# Designing a minibinder against a DUF4336 protein

The target is a DUF4336 domain-containing protein from Myxococcota, and the sequence used may be a single domain of it. The site combines a hydrophobic helical stretch with neighbouring loops that mix aromatic and charged side chains.

Target sequence: MAKTHTTWKVLPHGPIEKLSDRLWRIEGSLEGIAMKRVMTVVRRADGSLAIHNAIALGAAEMAELESWGPMRMLIVPNGFHRLDARVFRDRYPDARVVCPAGARAKVEQVVPVSATYDEIADDGVMELQTLDGTKQREGAMIVRAGGTDVSLVFNDAVFNMPHVTGLTGFVLRRLTGSTGGPRVSRIMTLFVISDRAAFRTHLERLAALPGLRRIIVSHHETIDRDPASVLRAVATVL

The starting binder has 75 residues and four helices: GDEDFEELLSILQQDADIDKLYELVARMVRRAVRRANEAGEPEQFTEAQVDKWLDALDGTGGEATRAIALNMRPR

All structures and outcomes here are computed, and none has been tested at the bench. Each variant is built on, and compared with, the best design so far, which I call the template. Changes are always in the binder.

## 1. I18W/E63M

I18, in helix 2, rests against the target's A2 and F80. E63, in helix 4, hydrogen-bonds to the target's H81 and touches H219.

This variant probably binds about as strongly as the template, which stays. W18 leaves F80 for the target's N-terminus, and M63 gives up the hydrogen bond but also reaches the target's L30 and R37. Gains and losses may simply cancel.

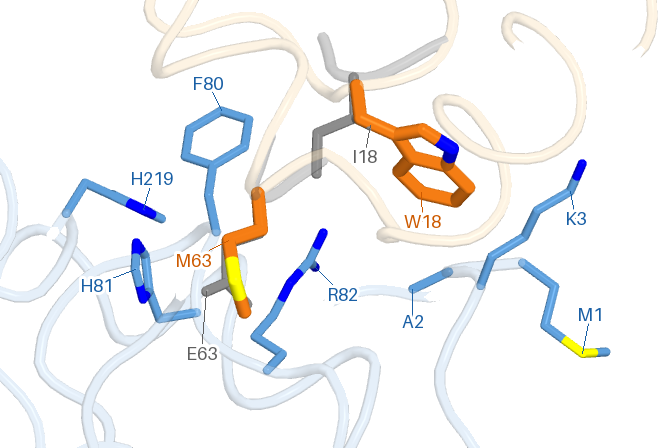
E63M and I18W near the target's K3, F80, H81 and H219, with old side chains gray, new ones orange and target residues blue. Each close-up shows one of several predicted models, with close polar atoms joined by dashes; the text counts only contacts that most of the models share.

## 2. F5Y/R66Y

F5, in helix 1, touches the target's I187. R66, in helix 4, lies against the target's F80 and forms salt bridges with E138 and D156.

The pair tightens the predicted hold, and both changes enter the template. Y5 keeps the I187 contact, while Y66 stays on F80 without the salt bridges. An aromatic ring may suit F80 better than a flexible arginine that is costly to desolvate, although this variant cannot apportion the credit.

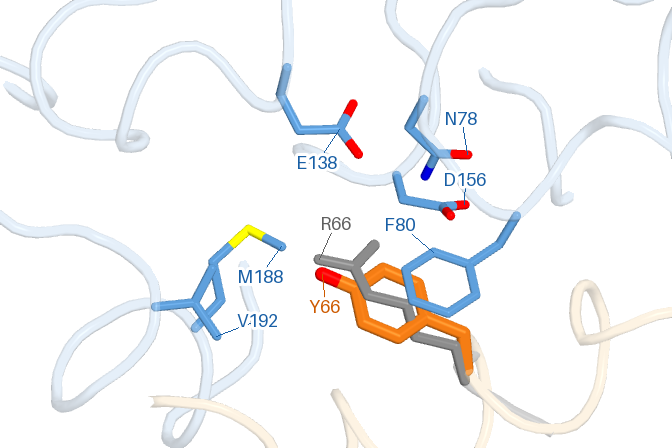
R66Y among the target's F80, E138, D156 and M188.

## 3. E63Y/L70D

E63 is hydrogen-bonded to the target's H81. L70, further along helix 4, nestles against the target's F159 and M188.

The short version: likely worse binding, so neither change is kept. Y63 adds a hydrogen bond to the target's N53, and D70 bonds to S185 and the nearby backbone, but helix 1 loses contacts with the target's I187 and F191. I suspect the cost lies in putting a carboxylate where leucine covered a hydrophobic surface, though the tyrosine could contribute.

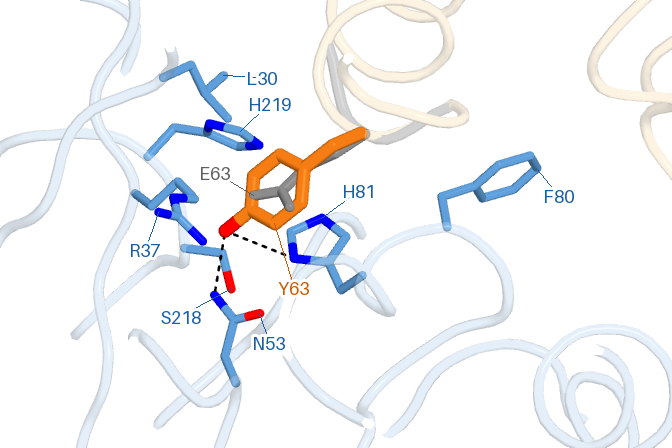
E63Y beside the target's R37, N53, H81 and H219.

## 4. Q13F/E43N

Q13, in helix 1, touches the target's F191 and hydrogen-bonds to its backbone. E43, in the loop after helix 2, pairs with the target's R173.

Here predicted binding holds steady, and the template stands. F13 lies against the target's K135 and F191, while N43 has no lasting contact. Either the salt bridge is worth little or the new ring makes up for it.

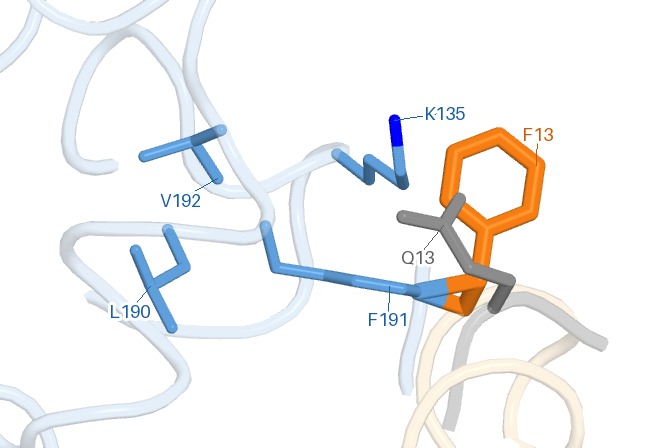
Q13F next to the target's K135 and F191.

## 5. E41T/A64R

E41, in that same loop, forms a salt bridge with the target's R174. A64, in helix 4, only grazes the target's L30, I33 and M35.

With these changes, the binder is predicted to hold the target less firmly, and both are discarded. T41 lets go of the target. R64 reaches L30, M35 and the backbone of K36, while the binder's E63, A67 and N71 lose contacts. A long, charged side chain in this hydrophobic corner may displace helix 4, though the lost salt bridge is also a candidate.

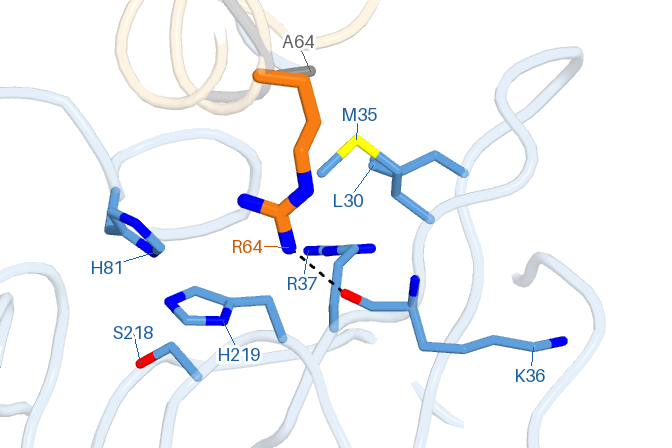
A64R near the target's L30, M35 and K36.

## 6. Q49M/L57F

Both positions are in helix 3. Q49 brushes the target's L167, and L57 sits against the target's I33.

This variant is dropped, as it is expected to bind worse. The new side chains meet the same partners, so local contacts do not explain the result. Elsewhere, the binder's D15 loses its salt bridge to the target's R137 and A67 leaves the target's M35, hinting at a shifted fit.

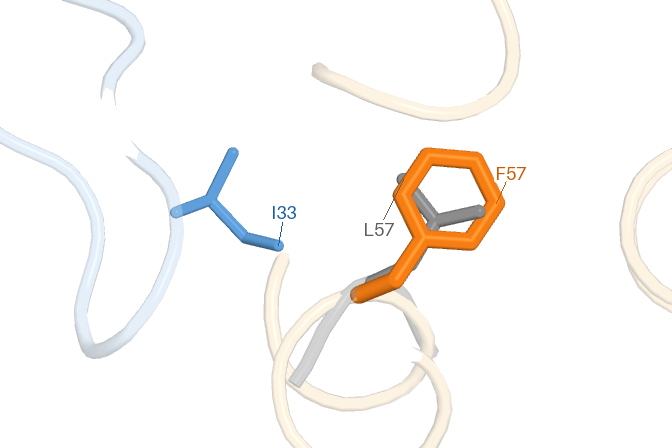
L57F with the target's I33.

## 7. L9A/N71A

L9, in helix 1, touches the target's I187 and F191. N71, at the end of helix 4, meets the target's F159, T176, S178 and S185.

The double alanine probably binds about as well as the template and is not adopted. A9 retains F191, and A71 retains T176 while its backbone bonds to S178. The binder's L12 and P74 take up contacts with F191 and I187 respectively, which may cushion the trimming.

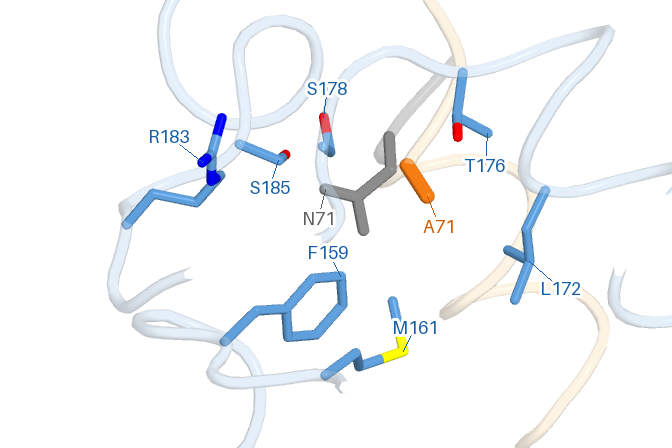
N71A among the target's F159, T176, S178 and S185.

## 8. E43D/N71S

This variant shortens E43, the partner of the target's R173, and replaces N71 in its niche by the target's F159 and T176.

The changes loosen the predicted hold and are left behind. D43 keeps the salt bridge, but S71 makes only glancing contacts, and helix 1 slips off the target's I187. Size alone is an unlikely reason, since alanine was tolerated at 71. A poorly satisfied hydroxyl might be, but the aspartate cannot be cleared.

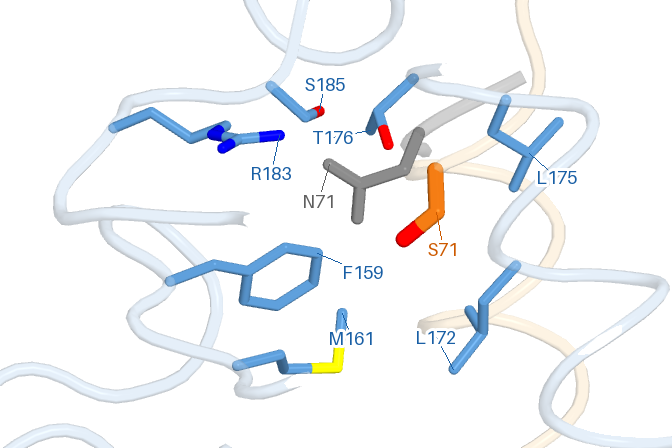
N71S near the target's F159, M161, L172 and L175.

## 9. A32R/R75Q

A32, in helix 2, touches the target's F170 and L175. R75, the binder's last residue, has no stable partner.

In short, binding is likely better, and both changes join the template. R32 keeps those contacts and extends to the target's R174, while Q75 settles on L175. The arginine's aliphatic stem may cover enough surface to offset the like charge nearby, and removing the charge at 75 may help the tail approach. The salt bridge from the binder's E41 to R174 disappears, so it seems dispensable.

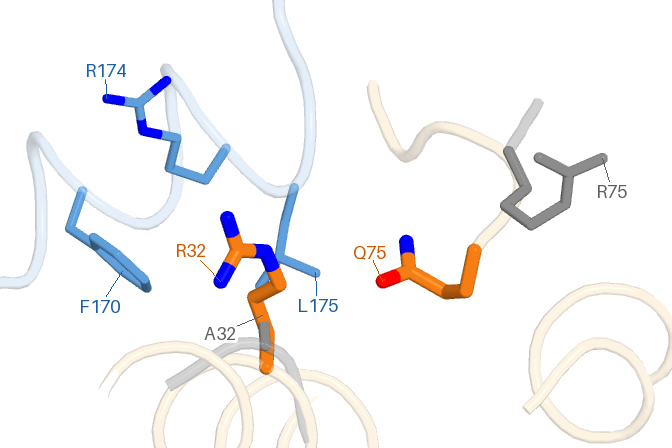
A32R and R75Q by the target's F170, R174 and L175.

## 10. A67K/N71H

A67, in helix 4, faces the target's M35 and F159. N71 now touches the target's T176.

The takeaway is that predicted binding deteriorates, so the template is unchanged. Yet K67 gains a salt bridge to the target's D156 and a hydrogen bond to S218, and H71 reaches F159, M161 and S185. Burying a lysine, or crowding this face with larger side chains, may cost more than those contacts return.

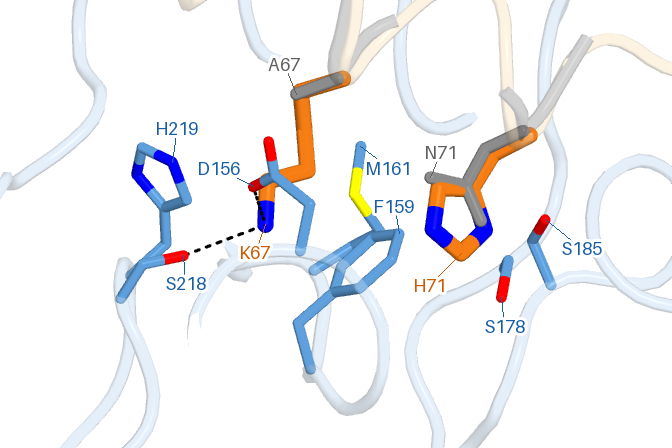
N71H and A67K among the target's D156, F159, M161 and S218.

## 11. D15E/G61Y

D15, in the loop after helix 1, forms salt bridges with the target's K106 and R137. G61, just before helix 4, makes backbone hydrogen bonds to the target's K3 and R82.

With this pair, the modelled grip is about as firm as before, and the template stays. E15 only skims its former partners, while Y61 lies on the target's K3, T4, H5 and L83. New packing plausibly offsets the lost polar bonds.

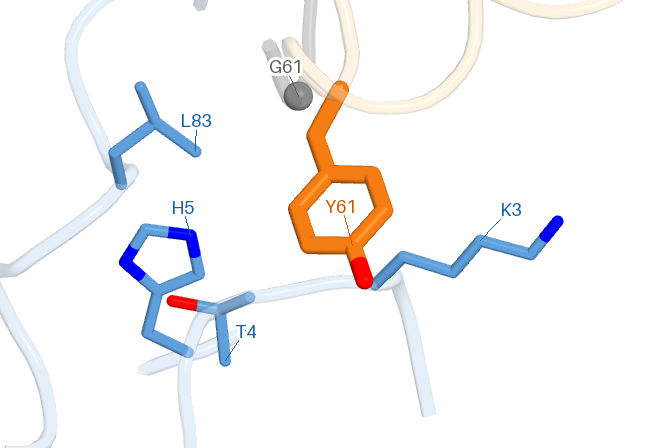
G61Y against the target's K3, T4, H5 and L83.

## 12. L9E/A16E

L9 rests on the target's I187 and F191, and the backbone of loop residue A16 bonds to the target's K106.

No gain and no loss is predicted, so neither is carried forward. E16 keeps that bond, touches the target's F80 and pairs with R137. E9 holds only F191, but the binder's Y5 and L8 move onto I187. Helix 1 again seems able to redistribute its contacts.

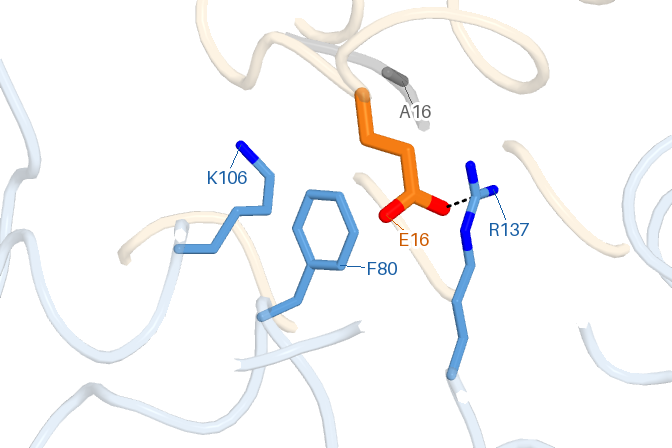
A16E beside the target's F80, K106 and R137.

## 13. Y5F/D17E

Y5 now only brushes the target's R186 and I187, and loop residue D17 has no regular partner.

This variant probably binds just as strongly, and the template is retained. F5 rests on I187, and E17 grazes the target's Q109. Since restoring phenylalanine costs nothing apparent, R66Y is the likelier source of the gain in variant 2.

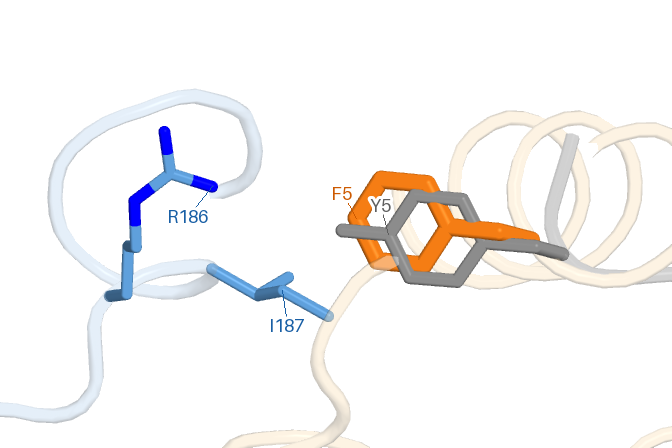
Y5F near the target's R186 and I187.

## 14. D15W/G62L

D15 bridges the target's K106 and R137, while G62, just ahead of helix 4, has slight contact with the target's F80.

The changes leave the predicted hold as it was and are not kept. W15 lies along the target's F80, K106 and R137, and L62 also meets F80. Hydrophobic burial apparently substitutes for the salt bridges without surpassing them.

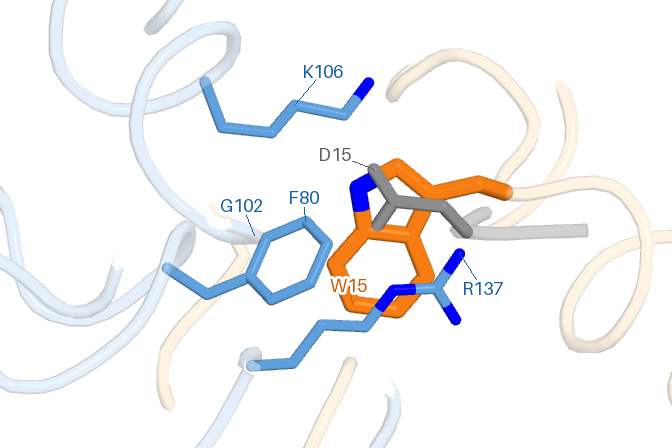
D15W among the target's F80, K106 and R137.

## 15. Y5K/Y66H

Y5 lies loosely by the target's R186 and I187, and Y66 sits against the target's F80 and D156.

The short version: likely far worse binding, and both changes are rejected. H66 still touches F80 and hydrogen-bonds to D156. K5 meets the target's F191, while the binder's L9 and Q13 lose contacts. A smaller, more polar ring may cover F80 poorly, and lysine may unsettle helix 1 near the target's R186. The two effects cannot be separated here.

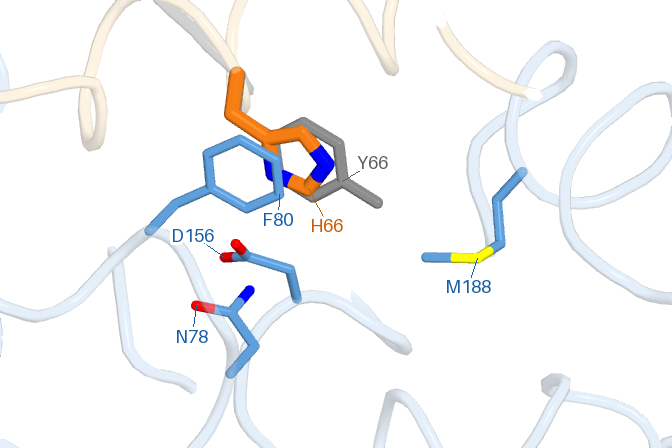
Y66H with the target's N78, F80, D156 and M188.

## What this target wants

The best design is variant 9, which carries F5Y/A32R/R66Y/R75Q and is predicted to bind far better than the start, with a confidently modelled interface.

Final sequence: GDEDYEELLSILQQDADIDKLYELVARMVRRRVRRANEAGEPEQFTEAQVDKWLDALDGTGGEATYAIALNMRPQ

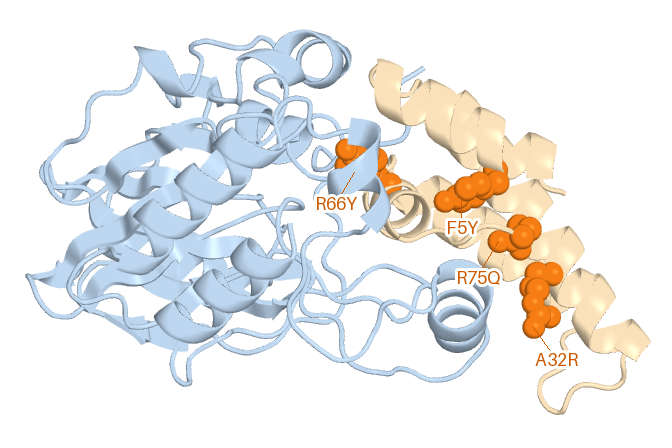
The final complex, with the target pale blue, the binder pale orange and side chains that differ from the start as orange spheres.

The predictions favor broad nonpolar coverage. The binder's V29, V33, A36, F45, V50 and W53 cover the target's helical stretch from L167 to L175, with W53 also hydrogen-bonding to T168. These positions were never varied, so their importance is inferred from contacts alone. R32 and Q75, favored as a pair, extend the coverage around L175.

In helix 4, the predictions favor tyrosine at 66 against the target's F80, leucine at 70 against F159 and M188, alanine at 64 and 67, and asparagine or alanine at 71. An aromatic residue at binder position 5 and leucine at 57 are also the safer choices, whereas positions 9 and 15 appear tolerant.

Avoid introducing charge at 64, 67 or 70, and avoid pairing lysine at 5 with histidine at 66. Because every variant combines changes, blame for any single one remains tentative. Still, added polar bonds repeatedly fail to improve predicted binding, and several salt bridges are lost without apparent penalty, so the predictions favor a snug nonpolar fit over extra charge pairs.